Editing a nanobody against a chemotaxis protein

The target was a chemotaxis protein, or possibly one domain of it. Its binding site combined strands, loops and a little helix, with a hydrophobic patch bordered by hydroxyl-bearing and charged side chains.

Target sequence: MKLEGMILDDSDIIQETKTDRGTGQQIQIGKLNLITTNPTSTIEVKIGTDLWNGGEGGKILKQFIGKRMNFEVEYKAFSFGNDEGKHVSLTGFHLFALPESNK

Starting binder, a nanobody (VHH) of 114 residues: DVQLQESGGGLVQAGGSLRLSCAASGSTDRLYVWGWWRQAPGKEREFVARILDYTVTYLADSVKGRFTISIDSAENTLALQMNRLKPEDTAVYYCFAVRRRFYWGQGTQVTVSS

This is the structural model for those sequences.
């Protein structure tokens, strides 16, 4: 689906570190805070390892700061316990594809 | 509809200070985001600062420690206090707001001479 919004600043493109369930390795993922108007809100969009790509996804997203545009997202509604018994939630919007450059 | 009008721009020496104001009118009782963007000649617009839902402030890294943003609810105005100004701060400063739409002011020129 498409989510219309705007990235306002570099601080709205955030790197996070998580432990991968399958390998136990620490991996880098991203988080994007979008300002939307329909509804009027801040909507968090999670960015998986593939699209975050060690931070390169964030650099691509920075090119779109200040631009009102559609972001390709997928809504996922699930959570699970990890091997340590802690609750982990992936519920919410996830980035489906990086925006394409205008150039 | 919301109308935004900036004031307080001008010419200032490097190291000086300016205070910008943005008056809001129309259906403006509570804006979700209220803030400032700037645009230097030949460059794209750059985020400066915002207040989210009258509670949390955000400032661009380039202005942290030098600029302060605040709302005067009684006068329904947003202020940007700009201290230790640098020539790089030279730009047109636009007030912007979010409530069901994005709203933009006409801009106020800030020129910082070296």
């Amino acid at each position: 689906m498409k989510l219309e919004g705007m990235i306002l600043d570099d601080s709205d493109i955030i790197q996070e570190t998580k432990t991968d369930r399958g390998t136990g390795q620490q991996i880098q993922i991203g988080k994007l805070n979008l300002i939307t108007t329909n509804p009027t809100s801040t909507i968090e969009v999670k960015i998986g390892t593939d699209l975050w790509n060690g931070g390169e996804g964030g650099k691509i997203l920075k090119q779109f700061i200040g631009k009102r545009m559609n972001f390709e997202v997928e809504y996922k509604a699930f959570s699970f316990g990890n091997d340590e018994g802690k609750h982990v939630s992936l519920t919410g919007f996830h980035l489906f594809a990086l925006p394409e450059s205008n150039k | 509809d919301v109308q935004l009008q900036e004031s307080g721009g001008g010419l200032v020496q490097a190291g000086g200070s300016l205070r910008l104001s943005c008056a809001a009118s129309g259906s403006t009782d509570r804006l979700y985001v209220w803030g400032w963007w700037r645009q230097a000649p030949g460059k794209e617009r750059e985020f400066v600062a915002r207040i989210l839902d009258y509670t949390v402030t955000y400032l661009a890294d380039s202005v942290k420690g030098r600029f302060t943003i605040s709302i005067d609810s009684a006068e329904n105005t947003l202020a940007l206090q700009m201290n230790r100004l640098k020539p790089e701060d030279t730009a047109v400063y636009y007030c912007f707001a979010v409530r069901r739409r994005f709203y933009w002011g006409q801009g106020t020129q800030v020129t910082v001479s070296s």

Residues are numbered sequentially along each chain, not by an antibody scheme. All structures and effects on binding were computational predictions, and none was measured.

At the start, the binder's Trp37, Phe47, Arg50 and Phe96 gathered around target Leu8, while its Val33, Val98 and Phe102 met target Ile35. The binding loops CDR1 and CDR3 also reached the target's polar stretch of Thr40, Ser41 and Thr42. Each variant was made by editing the current lead, the best binder design up to that point.

The first variant, p.Arg50Thr in CDR2, was predicted to impair binding severely. Arg50 had rested against target Leu8 and formed a salt bridge with target Asp12. Threonine is short and uncharged, so it probably could replace neither the long aliphatic stem nor the positive tip. The variant could not be placed reliably on the target.

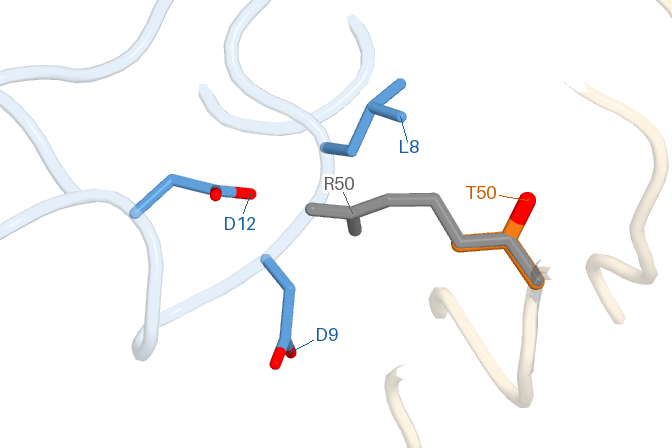
The edit p.Arg50Thr, overlaid on the earlier design's pose, with the old side chain in gray, the new one in orange, and target Leu8, Asp9 and Asp12 in blue. These views use one predicted model apiece and draw its polar contacts as dashes; the discussion ignores those that don't recur across predictions.

In CDR1, p.Tyr32Arg + p.Val33Ala scored far below the current lead. Tyr32 had lain against target Thr40 and Ser41 and hydrogen-bonded to Thr42, including its backbone, while the binder's Val33 had covered target Ile35. No dependable pose emerged. Losing the ring, shrinking the hydrophobic contact or both could have been responsible.

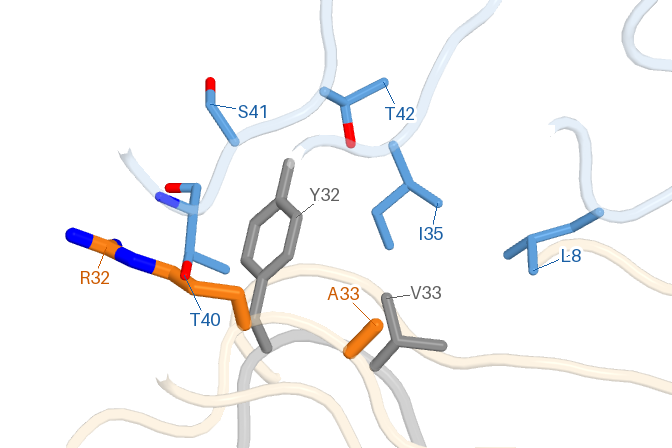
The edits p.Tyr32Arg + p.Val33Ala with target Leu8, Ile35 and Thr40 to Thr42.

The CDR3 pair p.Val98Phe + p.Arg100Gln was predicted to destabilize the complex greatly. Val98 had touched target Ile35, and the backbone of Arg100 had hydrogen-bonded to target Thr40. Phenylalanine may have been too bulky for valine's place, but the variant's position was uncertain and the edits were not separated.

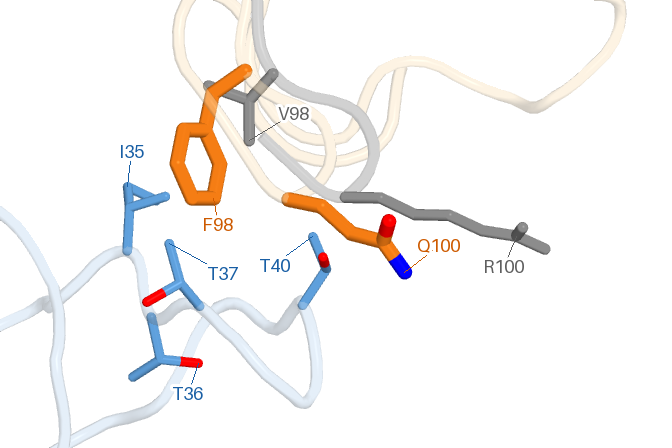
The edits p.Val98Phe + p.Arg100Gln beside target Ile35, Thr36, Thr37 and Thr40.

With p.Arg101Gln, also in CDR3, predicted binding was essentially unchanged. Arginine and glutamine alike only grazed target Thr37, so the positive charge apparently contributed little. The starting design remained the current lead.

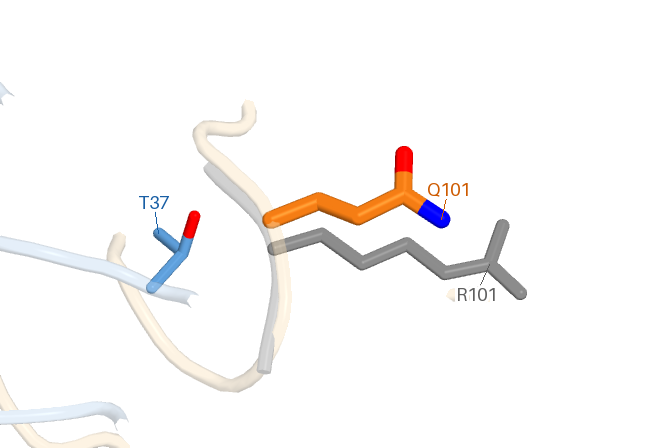
The edit p.Arg101Gln near target Thr37.

One position earlier, p.Arg100Gly was predicted to improve binding and was carried forward. The hydrogen bond to target Thr40 survived, since it came from the binder's backbone. Nearby, binder Phe102 gained contact with target Gly5 and lost it with Ile35. Glycine permits backbone angles that other residues disfavor, which may have let CDR3 settle more comfortably.

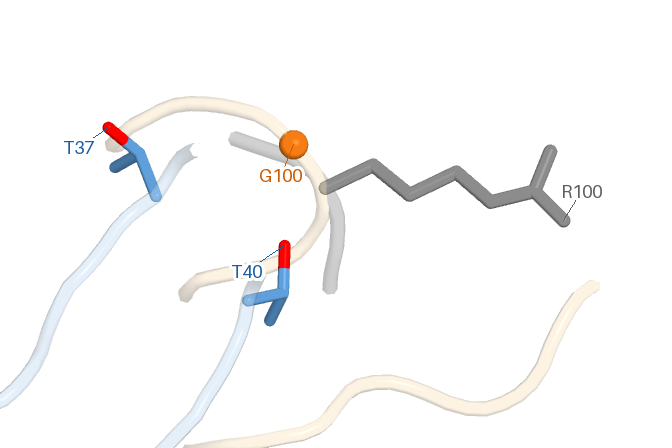
The edit p.Arg100Gly with target Thr37 and Thr40.

Combining CDR1 and CDR2 edits, p.Tyr32Thr + p.Arg50Tyr gave a much poorer predicted binder. It removed both the ring that lay on target Thr40 and Ser41 and the charge that paired with target Asp12, and no trustworthy arrangement of the complex was found. Given the earlier result at position 50, losing arginine might alone have been enough.

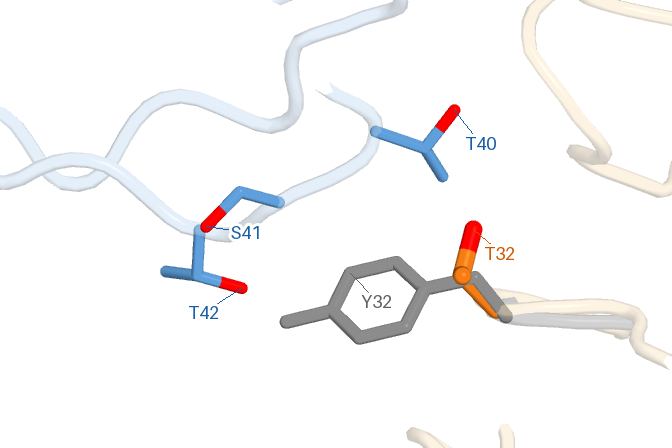
The edit p.Tyr32Thr, overlaid on the earlier design's pose, beside target Thr40, Ser41 and Thr42.

On its own, p.Tyr32Arg scored far below the current lead. Binder Val33 was intact this time, yet the nanobody again had no well-defined placement. Arginine can donate hydrogen bonds, but its flexible, charged chain presumably could not reproduce the fit of a flat ring against target Thr40 to Thr42.

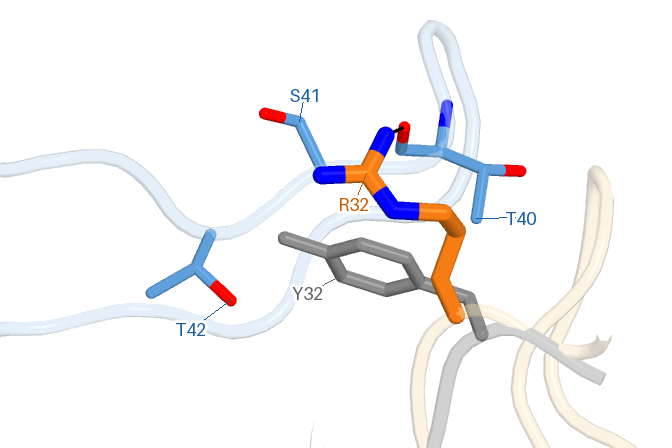
The edit p.Tyr32Arg with target Thr40, Ser41 and Thr42.

The variant p.Leu52Glu + p.Phe102Tyr was predicted to stabilize the complex and became the current lead. In CDR2, Leu52 had hardly reached target Thr42, whereas glutamate hydrogen-bonded to it. In CDR3, Tyr102 kept the ring contacts with target Met6, Thr37 and Arg68, though not Gly5, and added a hydrogen bond to the backbone of target Ile35. Binder Phe96 also picked up target Met6. Both edits supplied a polar group where the target offered a partner, so either or both may have helped.

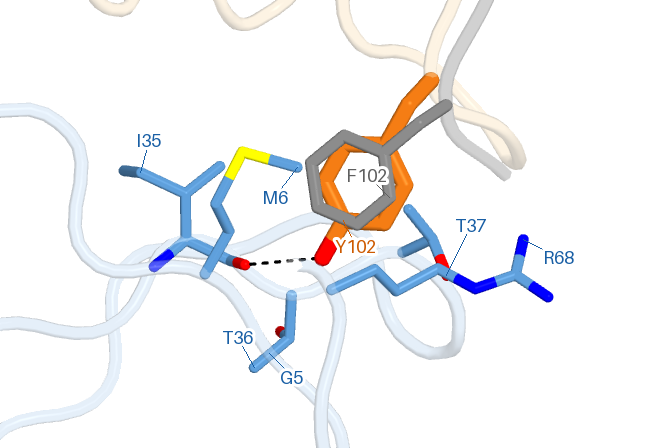
The edit p.Phe102Tyr among target Gly5, Met6, Ile35 to Thr37 and Arg68.

Next, p.Tyr58Trp + p.Gly100Leu was predicted to impair binding sharply. Tyr58 in CDR2 had only brushed target Ser11, and Gly100 had held the backbone bond to target Thr40. The new contacts could not be established. Leucine may have constrained CDR3, or tryptophan may have crowded the edge of the site. Size alone at position 100 was an incomplete explanation, since arginine had fitted there.

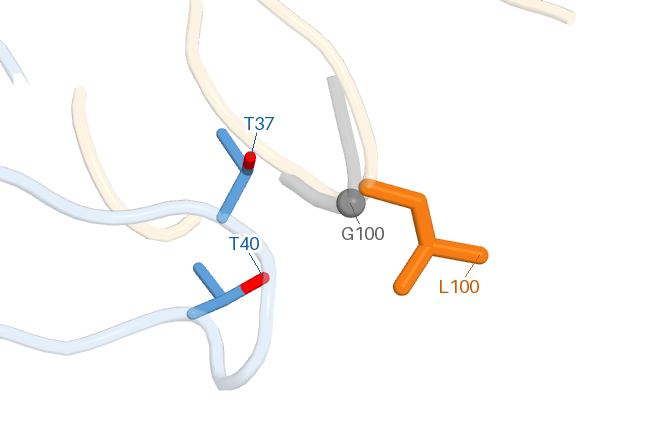
The edit p.Gly100Leu near target Thr37 and Thr40.

The pair p.Tyr32His + p.Arg101Asp scored above the current lead and replaced it. His32 stayed against target Thr40 and Ser41. It no longer packed against target Thr42 but kept the hydrogen bonds there and added one to the backbone of Ser41. Where Arg101 had scarcely met target Thr37, Asp101 formed a salt bridge with target Arg68. Binder Tyr102 also gained a hydrogen bond to the backbone of target Met6. A compact polar ring and a complementary charge both made chemical sense, but their contributions could not be told apart.

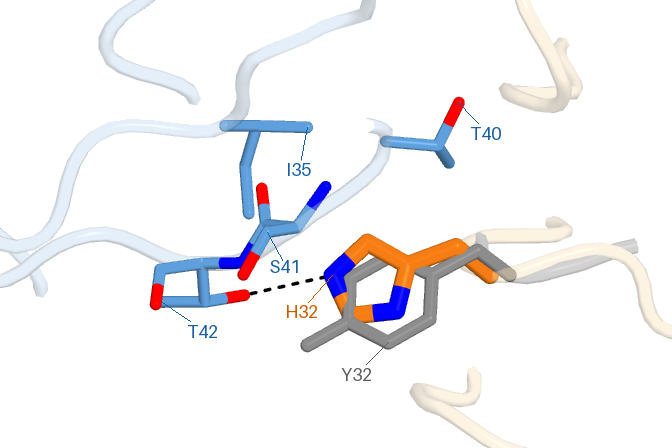
The edit p.Tyr32His with target Ile35, Thr40, Ser41 and Thr42.

For p.Trp34Ile + p.Arg99Glu, predicted binding stayed about level. Position 34 in CDR1 had no consistent target contact with either side chain. In CDR3, Glu99 settled against target Thr40, which Arg99 had only skimmed, but the closer contact brought no evident benefit.

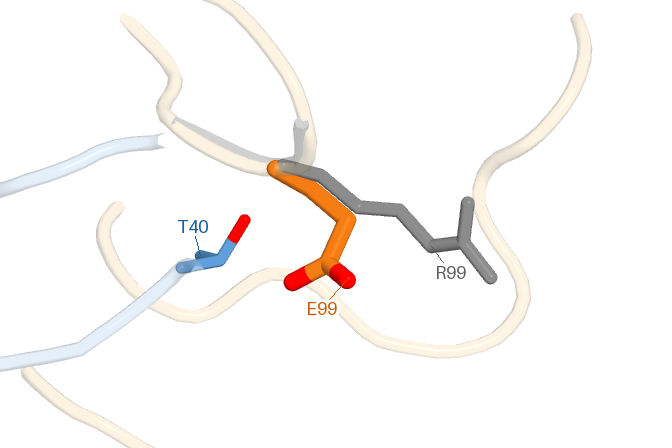
The edit p.Arg99Glu beside target Thr40.

Tested alone, p.Arg99Glu scored about the same as the current lead. Glutamate again leaned on target Thr40, while binder Tyr102 lost its hydrogen bond to the backbone of target Met6. The site seemed indifferent to the sign of the charge at binder position 99.

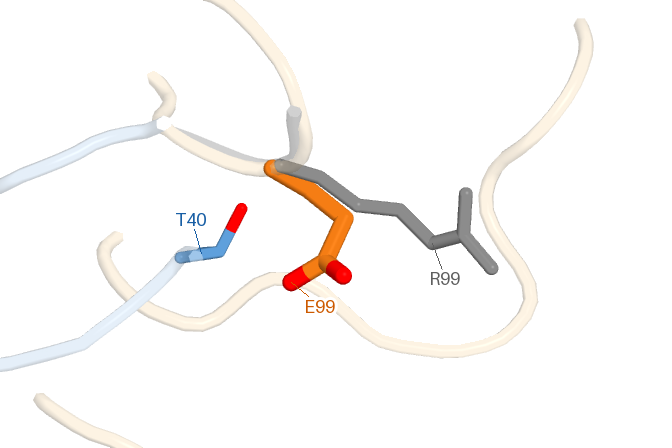
The single edit p.Arg99Glu with target Thr40.

The variant p.Tyr58Thr + p.Arg99Glu was neither a better nor a poorer predicted binder. Thr58 made glancing contact with target Asp9 and Ser11, much as tyrosine had with Ser11, and Glu99 rested on target Thr40. The aromatic ring at position 58 appeared dispensable.

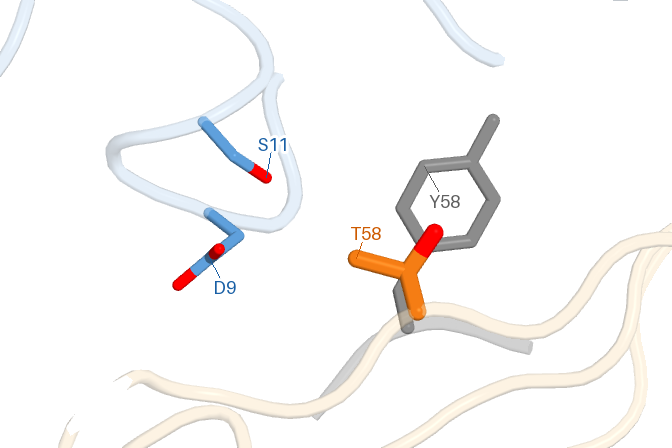
The edit p.Tyr58Thr near target Asp9 and Ser11.

With p.Arg30Ser + p.Arg99Glu, the complex was predicted to be about as stable as before. Position 30 in CDR1 had no lasting target contact before or after, and Glu99 only grazed target Thr40, as arginine had. The hydrogen bond from binder Tyr102 to target Met6 disappeared at no apparent cost.

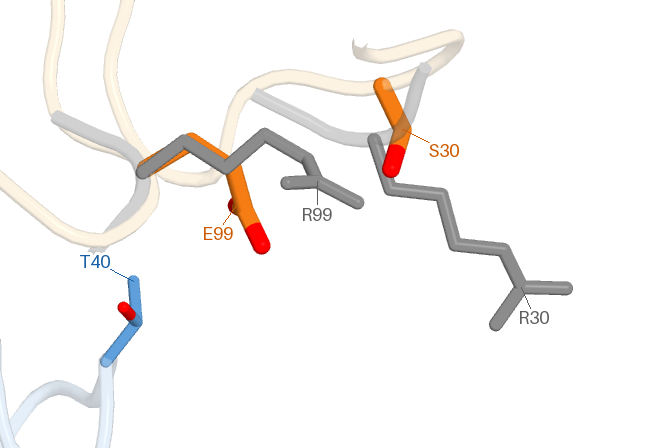
The edits p.Arg30Ser + p.Arg99Glu with target Thr40.

The combination p.Val56Lys + p.Arg99Glu scored on a par with the current lead. Neither valine nor lysine at position 56 in CDR2 engaged the target steadily, so the added positive charge probably had no partner. Glu99 again lay against target Thr40.

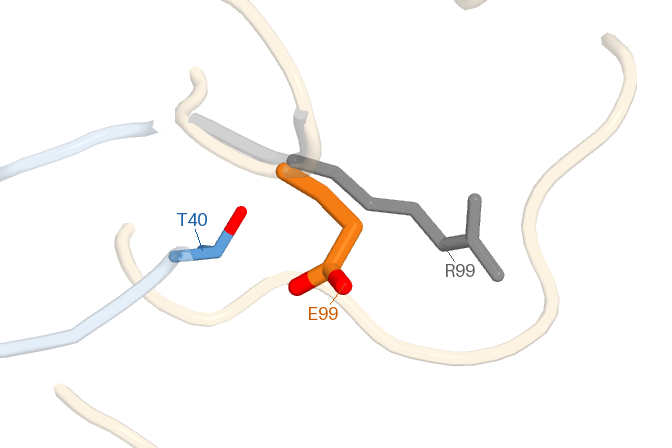
The edit p.Arg99Glu next to target Thr40.

The edits p.Thr28Ile + p.Arg99Glu made no appreciable difference to predicted binding. Position 28 in CDR1 stayed out of regular contact, and Glu99 met target Thr40. Binder His32 lost its hydrogen bond to the backbone of target Ser41, suggesting that this bond was not decisive.

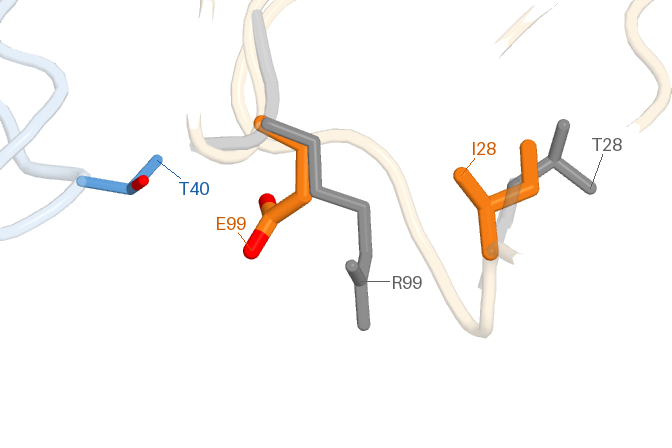
The edits p.Thr28Ile + p.Arg99Glu with target Thr40.

By itself, p.Arg30Ser left predicted binding much as it was. Neither side chain held a contact with the target, which fitted the result. None of these neutral edits was carried forward.

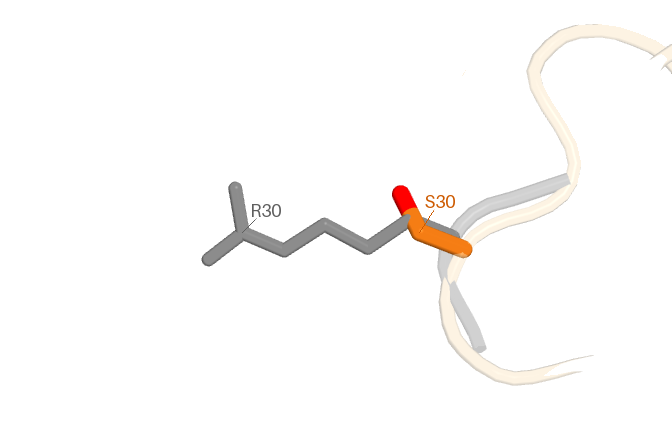
The edit p.Arg30Ser, with no target residue close enough to be drawn.

The CDR1 variant p.His32Asn + p.Val33Ile was a far poorer predicted binder. Asn32 still touched target Thr40 but lost histidine's packing on Ser41 and its hydrogen bonds to Ser41 and Thr42. Binder Glu52 also lost its bond to target Thr42. Ile33 contacted target Leu8 and Ile35, just as valine did in the current lead. The losses pointed toward asparagine, although the larger isoleucine could have displaced the loop.

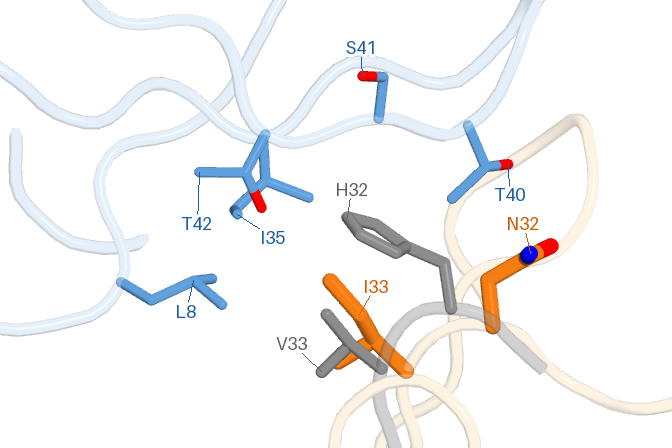
The edits p.His32Asn + p.Val33Ile with target Leu8, Ile35 and Thr40 to Thr42.

In CDR3, p.Val98Gln + p.Tyr102Ile was predicted to destabilize the complex severely. Val98 had given target Ile35 a nonpolar partner, and Tyr102 had spanned target Gly5, Met6, Thr37 and Arg68 while bonding to the backbones of Met6 and Ile35. No reliable pose remained. A polar amide beside a hydrophobic residue, or the loss of tyrosine's ring and hydroxyl, could each have explained this.

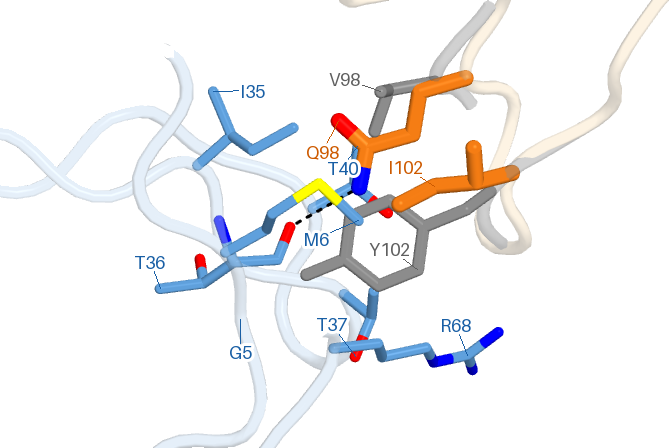
The edits p.Val98Gln + p.Tyr102Ile among target Gly5, Met6, Ile35 to Thr37, Thr40 and Arg68.

The best design overall carried p.Tyr32His + p.Leu52Glu + p.Arg100Gly + p.Arg101Asp + p.Phe102Tyr. It scored far above the starting design, and its interface was predicted with confidence.

Final sequence: DVQLQESGGGLVQAGGSLRLSCAASGSTDRLHVWGWWRQAPGKEREFVARIEDYTVTYLADSVKGRFTISIDSAENTLALQMNRLKPEDTAVYYCFAVRGDYYWGQGTQVTVSS

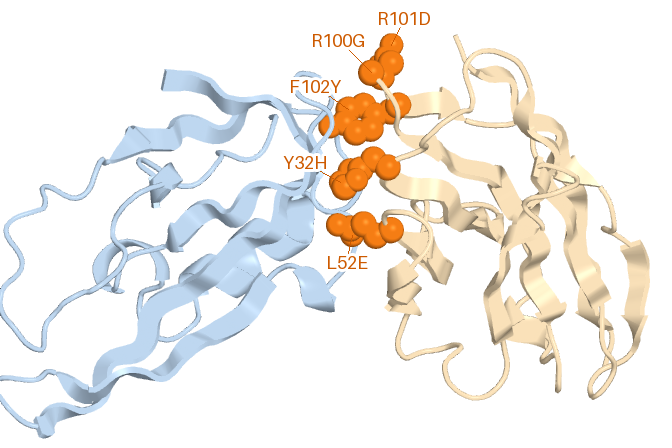
The whole final complex, with the target in pale blue, the binder in pale orange and the side chains that differ from the start as orange spheres.

The predictions favored a binder that covered target Met6, Leu8 and Ile35 with nonpolar side chains and matched the polar groups around them. Binder Trp37, Phe47 and Phe96 supplied aromatic packing, though they were never edited, alongside compact valines at 33 and 98. At the polar border, the favored binder residues were Arg50 facing target Asp12 and a hydrogen-bonding ring, histidine or tyrosine, at 32 against target Thr40 to Thr42. Glycine at 100 helped on its own. Glu52 facing target Thr42, Asp101 facing target Arg68 and Tyr102 reaching the target backbone were favored too, each as part of a pair of edits.

The clearest things to avoid were threonine in place of the binder's Arg50 and arginine at 32. Paired edits also counted, less directly, against other ringless residues at 32, tyrosine at 50, replacing either valine, tryptophan at 58, glutamine or leucine at 100, and isoleucine at 102. The edits tried at binder positions 28, 30, 34, 56 and 99, at or beyond the rim of the interface, offered no predicted gain.